# Designing an antibody Fv against dodecin

The starting design is an antibody Fv, made of VH and VL, modelled against dodecin from Lutibacter.

Target: MAVMKVIEVMASSTISWEEATKNAVEHASKSVKHIKSAFVQSQSVVVNDNEISEFRVNVKITFEVE

Starting design: VH: EVQLQQSGAELVRPGASVKLSCTASGFTDTHNYTHWVKQRPEQGLEWIGRIDPKYGTTRYAPKFQDKATITADTSSNTAYLQLSSLTSEDTAVYYCTRRGNPYLRILEYWGQGTTLTVSS VL: DIQMTQTTSSLSASLGDRVTISCRASQDISTFLNWYQQKPDGTVKLLIYYTNNLQSGVPSRFSGSGSGTDYSLTISNLEQEDIATYFCQQTYSSPYTFGGGTKLEIK

Predicted starting complex, target first:
């Protein structure tokens, strides 16, 4: 069984939570390899002018170290 | 297919009122904002305001607050722009626009435009 | 109200050229900047939304960039069908104001 590490990242998008999640994984891939899964722990929004302006996610990224 | 069909050209006298219409077809979400945009001859575009047809709530540019009234009839999928106390400054082409995605702040689909001429 | 300025009101270029149209906001609009094309017959369509997202059906020779107050639309490999007026629009805060437009002519 391989050893796994988990890191937590926060990411955002002006488009959607789906795009924010993609951004989280893409950013993590610049510093870690062998990403196996991403768990979206929370979704939130920023509001501007009484409308949603930003979609935010808190994501736990799991990757293989051995 | 998605379409916004606007009412025909209008020729009106100063001081009158006019009501322009915009009928949507092919949209799957009836909650999308409908916007109105003004373009005077050889000038830029001006955002007039918008309506959320589900709740009837409106937002207007301050310049148009006392000039324009935006309404909607969800049963006919039609939005209306009423302009009051018409002057020569109201002579323009008026566009209705709508978004497909309910969360993006974009004017994705445009009607063909309605020409309004205010002539004494 | 946020003022949108397109300092170039008209622009002439040759087929195959690359042109850049500038748009400046009076305050930071956090990438909420859209580009529209108006053909000579009055037809308007969305080209790019939120600075650099290409609308479906728009040729890839159109692209956008910018941040803060400064934004641009780039058209590469100009074609005859690109004769139009191009408007920027901010949707950060209502009223959703437009730039004055840049008319593109092909010589």
């Amino acid at each position: 069984m391989a050893v796994m590490k988990v890191i937590e990242v926060m990411a955002s998008s002006t488009i959607s939570w789906e795009e924010a999640t993609k951004n989280a994984v893409e950013h993590a891939s610049k510093s870690v390899k062998h990403i196996k899964s991403a768990f979206v722990q929370s979704q939130s929004v920023v509001v501007n002018d009484n409308e949603i302006s930003e979609f935010r996610v808190n994501v736990k990224i799991t990757f293989e170290v051995e | 297919e998605v379409q916004l069909q606007q009412s025909g050209a209008e020729l009106v006298r100063p001081g009158a009122s006019v009501k322009l219409s915009c009928t949507a077809s092919g949209f799957t979400d009836t909650h999308n904002y409908t916007h109105w945009v003004k373009q005077r001859p050889e000038q830029g575009l001006e955002w007039i305001g918008r309506i959320d047809p589900k709740y009837g709530t409106t937002r207007y540019a301050p310049k148009f607050q006392d000039k324009a009234t935006i309404t909607a009839d969800t049963s006919s999928n039609t939005a209306y722009l009423q302009l009051s106390s018409l002057t020569s400054e109201d002579t323009a082409v008026y566009y209705c626009t709508r978004r497909g995605n309910p969360y993006l702040r974009i004017l994705e689909y445009w009607g063909q435009g309605t020409t309004l001429t205010v002539s004494s | 109200d946020i003022q949108m300025t397109q300092t170039t009101s008209s622009l002439s270029a040759s087929l195959g050229d690359r042109v850049t149209i500038s748009c400046r906001a009076s305050q930071d609009i956090s990438t909420f900047l859209n580009w529209y094309q108006q053909k000579p017959d009055g037809t308007v369509k969305l080209l790019i939304y939120y600075t650099n997202n290409l609308q479906s059906g728009v040729p890839s020779r159109f692209s956008g960039s910018g941040s803060g107050t400064d934004y641009s639309l780039t058209i590469s490999n100009l074609e005859q069908e690109d004769i139009a007026t191009y408007f920027c629009q901010q949707t950060y805060s209502s009223p959703y104001t437009f730039g004055g437009g840049t008319k593109l002519e092909i010589k």

Numbering runs sequentially along each chain, and binder residues carry a VH or VL label. All structures and binding changes here are computed, and none has been checked by experiment.

The Fv spans two neighbouring patches. On the acidic one, VH R50 and VH R105 form salt bridges with target E51, and VH R59 forms one with target D49. VL S94 and VL Y96 add hydrogen bonds to D49 and E51, respectively. On the other, VH L104, VL F32, VL Y49 and VL Y50 gather around the target loop carrying T14 and I15.

## Variant 1

Q: What does VH R50D + VH R59S + VL Y92F do? The arginines pair with target E51 and D49, and the tyrosine rests against target N48.

A: Predicted binding is reduced from the start, and no reliable pose emerges. Removing two positive charges and adding a negative one beside an acidic patch is a plausible cause.

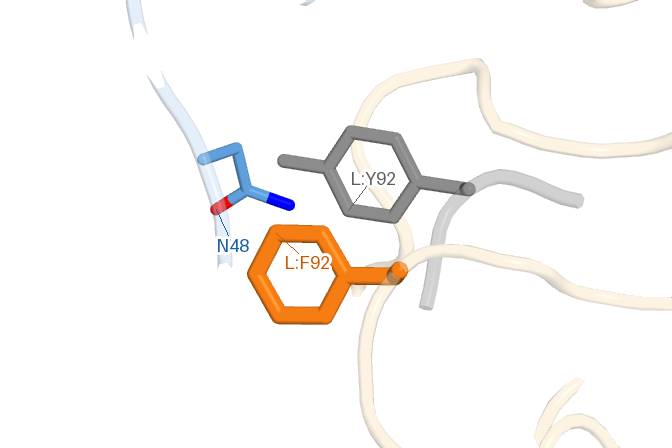
VL Y92F near target N48, with the old side chain gray, the new one orange and target residues blue. Only one of the repeated predictions is pictured each time, with dashes for its possible hydrogen bonds; the text follows the consensus of the predictions, so the two can differ.

## Variant 2

Q: How does VH R59K + VL Y49L + VL Y50R fare? The arginine holds target D49, both tyrosines contact target I15, and VL Y50 also reaches target T14.

A: It is a poorer predicted binder, with an uncertain placement. Lysine preserves the charge, but losing two rings may leave the nonpolar I15 poorly covered.

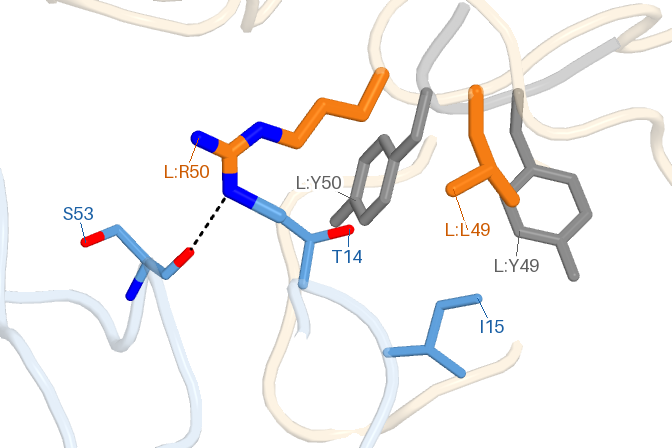
VL Y49L + VL Y50R with target T14, I15 and S53.

## Variant 3

Q: What follows from VL F32Y + VL Y92F + VL S94K? The old residues meet target T14 and S53, N48, and D49, respectively.

A: A predicted loss, without a trustworthy pose. Lysine might seem suited to D49, but its length could disrupt the close hydrogen bonding there; either ring change could also be responsible.

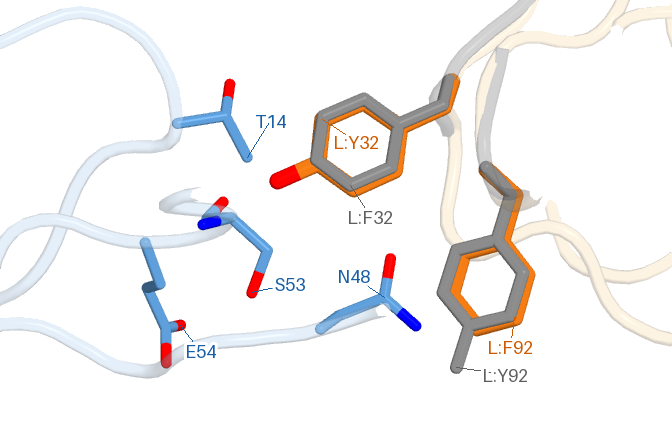
VL F32Y + VL Y92F, overlaid on the earlier pose, with target T14, N48, S53 and E54.

## Variant 4

Q: What about VH L104R + VL F32L + VL S94G? The leucine touches target I15, the phenylalanine covers target T14 and S53, and the serine hydrogen-bonds to target D49.

A: The combination is predicted to be harmful, and its contacts cannot be read reliably. A charge beside I15 and a smaller side chain over T14 may both weaken packing.

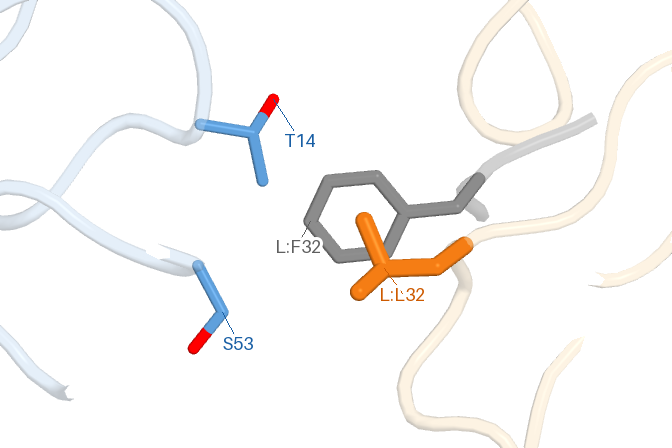
VL F32L with target T14 and S53.

## Variant 5

Q: How does VH R50G + VH Y103K + VL S93N compare? The arginine pairs with target E51, the tyrosine leans on target F55, and the serine grazes target D49.

A: Predicted binding is reduced, and the pose is unsettled. Glycine cannot form the E51 salt bridge, which may explain part of the loss.

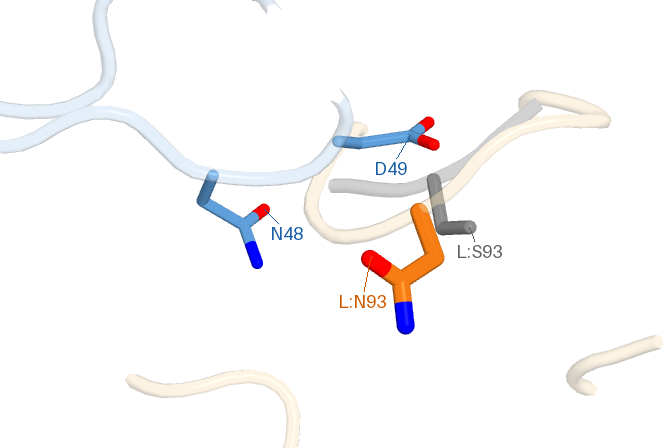
VL S93N with target N48 and D49.

## Variant 6

Q: What does VL Y92W do alone? This CDR-L3 tyrosine lies against target N48.

A: Predicted binding is improved, and this becomes the running best. Tryptophan keeps the same partner, and its broader ring probably covers the flat amide of N48 more fully.

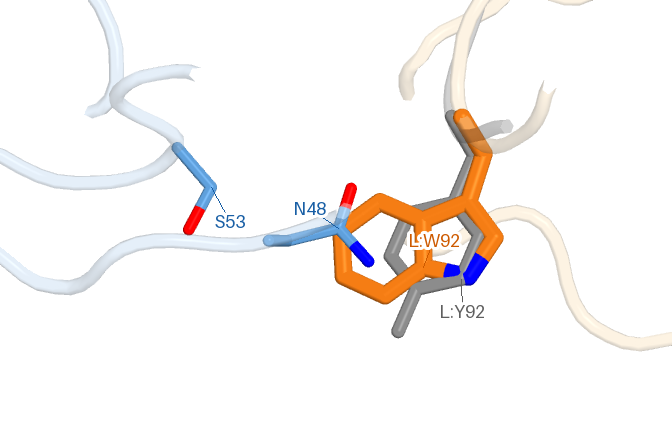
VL Y92W with target N48 and S53.

## Variant 7

Q: With that tryptophan in place, what does VH L104N + VL N53L + VL W92Q do? The leucine contacts target I15, the asparagine only brushes it, and the tryptophan covers target N48.

A: The predicted loss is large, and no dependable pose remains. Two nonpolar contacts are exchanged for smaller or more polar amides, probably costing packing on both patches.

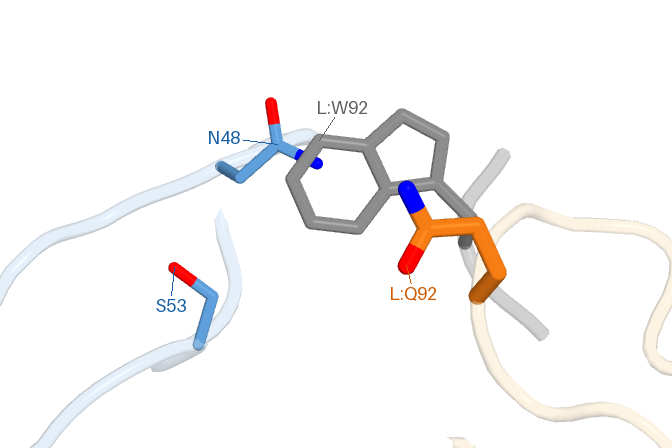
VL W92Q with target N48 and S53.

## Variant 8

Q: How does VH L104F fare? This CDR-H3 leucine sits against target I15.

A: It is a poorer predicted binder, and the model cannot place it with confidence. Both side chains are hydrophobic, so shape is the likely issue: a rigid ring may not fit where leucine does.

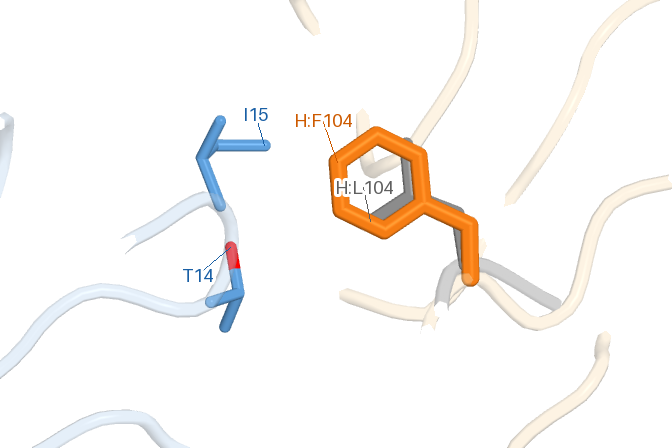
VH L104F with target T14 and I15.

## Variant 9

Q: What follows from VH R50D + VH R105T + VL F32S? Both arginines pair with target E51, and VH R105 also hydrogen-bonds to target N48 and the nearby backbone. The phenylalanine covers target T14 and S53.

A: Predicted binding is sharply reduced, leaving no credible pose. E51 loses two positive partners and may be repelled by the aspartate, while serine offers little of the ring's surface.

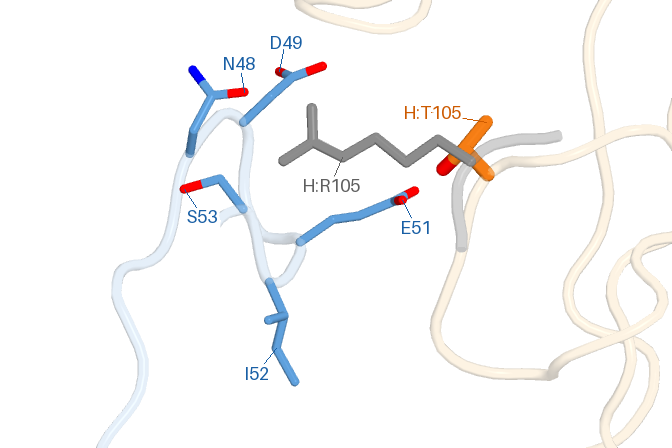
VH R105T, overlaid on the earlier pose, with target N48, D49, E51, I52 and S53.

## Variant 10

Q: What about VL Y49F + VL N53Y + VL S94A? The framework tyrosine contacts target I15, the CDR-L2 asparagine skims it, and the serine bonds to target D49 through its backbone.

A: A predicted gain, and all three mutations join the running best. VL Y53 lies against I15 and target E19 and hydrogen-bonds to the latter. VL F49 touches I15 only lightly, and VL A94 keeps the backbone bond.

Elsewhere, VH R99 takes over a salt bridge to target E51 from VH R105. VH R59 loses its bond to the D49 backbone, and VH Y103 eases away from target I52. The new reach to E19 is an appealing explanation, though no mutation is tested alone.

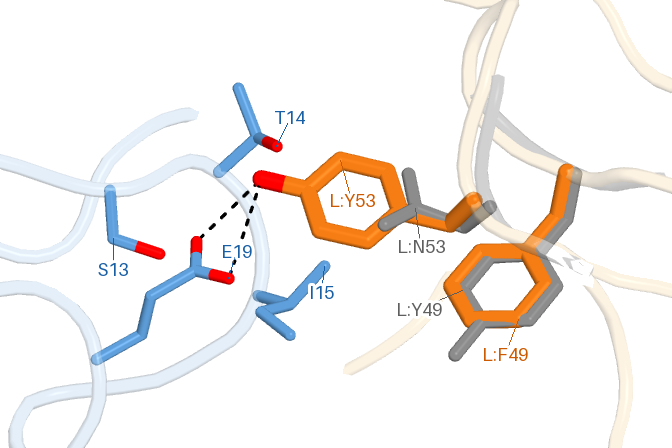
VL Y49F + VL N53Y with target S13, T14, I15 and E19.

## Variant 11

Q: How does VH N101D + VH Y103R + VL S93R compare? The asparagine has no lasting target contact, the tyrosine now just grazes target I52 and F55, and the serine brushes target D49.

A: This is a better predicted binder and becomes the running best. VH R103 lies against F55 and VL R93 against D49, while VH D101 still has no steady partner. VH R105 loses its bonds to the backbone of target N48 and E51. Arginine's long, flat-tipped side chain may suit the F55 ring, but the credit cannot be assigned from this variant.

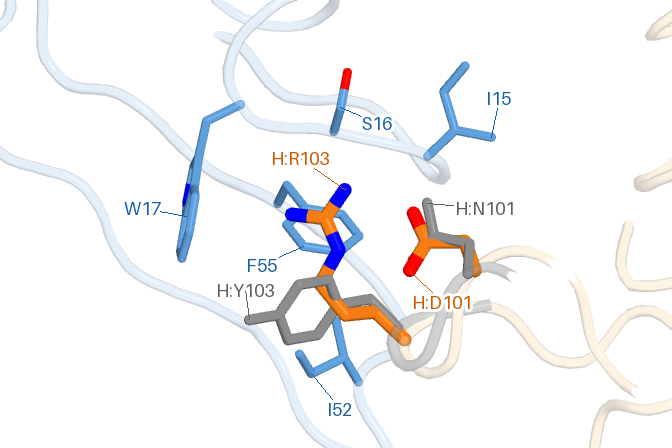
VH N101D + VH Y103R with target I15, S16, W17, I52 and F55.

## Variant 12

Q: What does VL Y50S do? This CDR-L2 tyrosine covers target T14 and I15.

A: It is predicted to be harmful. Serine makes only glancing contact with both, suggesting that the ring's surface matters and a hydroxyl alone is not enough.

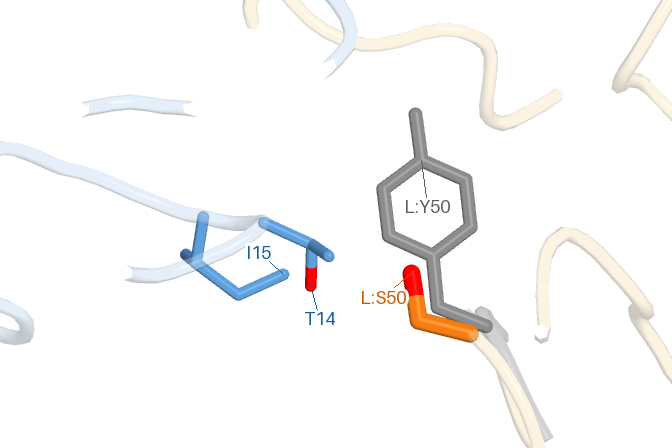
VL Y50S with target T14 and I15.

## Variant 13

Q: How does VL F32N + VL F49T + VL Y50W fare? These three rings surround target T14, I15 and S53, with VL F49 making the lightest contact.

A: It is a much poorer predicted binder, with no clear pose. Tryptophan may fail to make up for two lost rings, or may itself be too bulky.

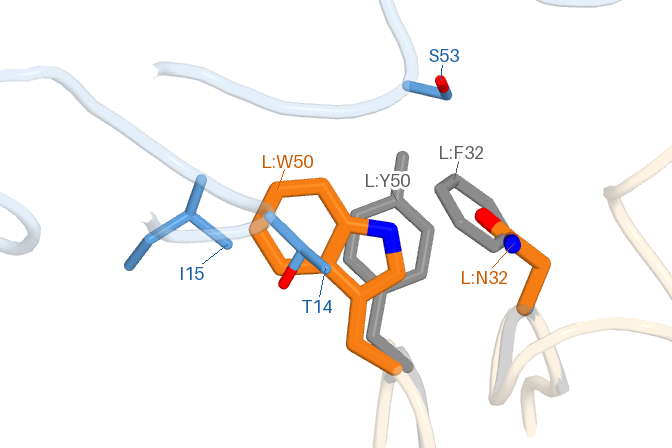
VL F32N + VL Y50W, overlaid on the earlier pose, with target T14, I15 and S53.

## Variant 14

Q: What about VH R103K + VH R105K + VL Y53L? VH R103 meets target F55, and VH R105 touches target E51 and bonds to target N48 and the I52 backbone. The tyrosine contacts target I15 and E19.

A: A large predicted loss, and the placement is unreliable. Charge is conserved, so the cost may lie in losing arginine's flat, multiply bonding tip, the tyrosine's hold on E19, or both.

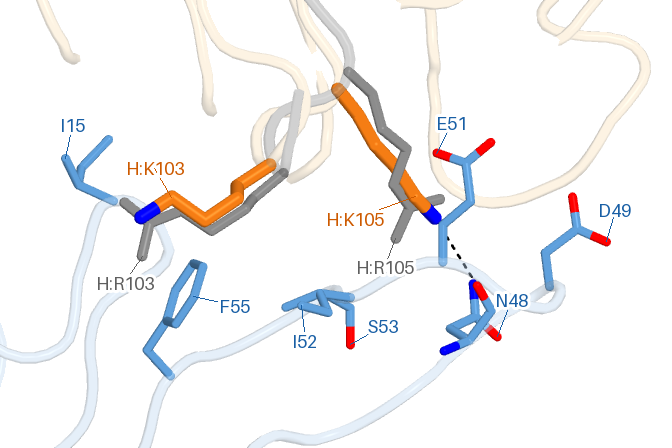
VH R103K + VH R105K with target I15, N48, D49, E51, I52, S53 and F55.

## Variant 15

Q: What does the reversion VL R93S do? The arginine lies against target D49.

A: Predicted binding is essentially unchanged, and the running best keeps arginine. Serine only brushes D49, so that contact seems dispensable. The gain in variant 11 therefore probably comes from one or both VH mutations.

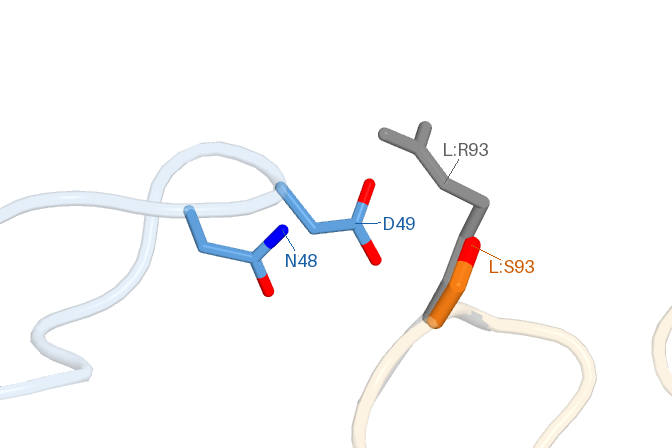
VL R93S with target N48 and D49.

## What this target wants

The overall best is variant 11, which carries VH N101D + VH Y103R + VL Y49F + VL N53Y + VL Y92W + VL S93R + VL S94A. Its predicted binding is much improved over the start, with moderate confidence in the modelled interface.

Final design: VH: EVQLQQSGAELVRPGASVKLSCTASGFTDTHNYTHWVKQRPEQGLEWIGRIDPKYGTTRYAPKFQDKATITADTSSNTAYLQLSSLTSEDTAVYYCTRRGDPRLRILEYWGQGTTLTVSS VL: DIQMTQTTSSLSASLGDRVTISCRASQDISTFLNWYQQKPDGTVKLLIFYTNYLQSGVPSRFSGSGSGTDYSLTISNLEQEDIATYFCQQTWRAPYTFGGGTKLEIK

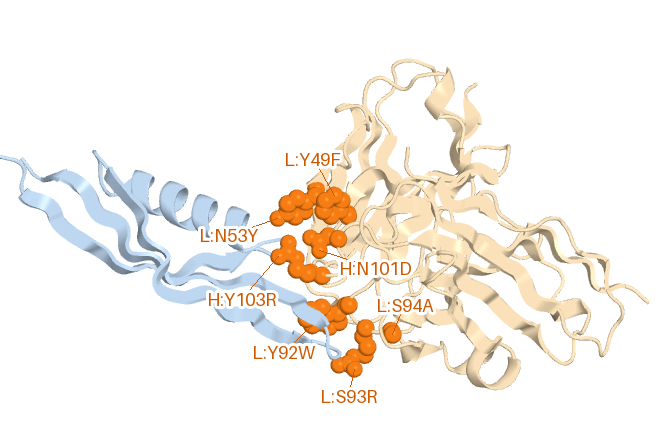
The whole final complex, with the target pale blue, the binder pale orange and side chains that differ from the start as orange spheres.

On the acidic patch, the predictions favor arginines: VH R50 and VH R99 for target E51, VH R59 for target D49, and VH R105 for target N48 and the I52 backbone. VL Y96 and the backbone of VL A94 add hydrogen bonds, while VL position 93 accepts serine or arginine.

Elsewhere they favor well-fitted packing: VL W92 over target N48, VL F32 and VL Y50 around target T14, VH L104 against target I15, VL Y53 spanning I15 and target E19, and VH R103 beside target F55. Single mutations support VL W92, VL Y50 and VH L104; the other preferences rest on contacts and combined changes.

The predictions argue against stripping positive charge from around D49 and E51, assuming lysine can replace arginine, shrinking the rings at VL 32 and 50, or putting a ring or a polar side chain at VH 104.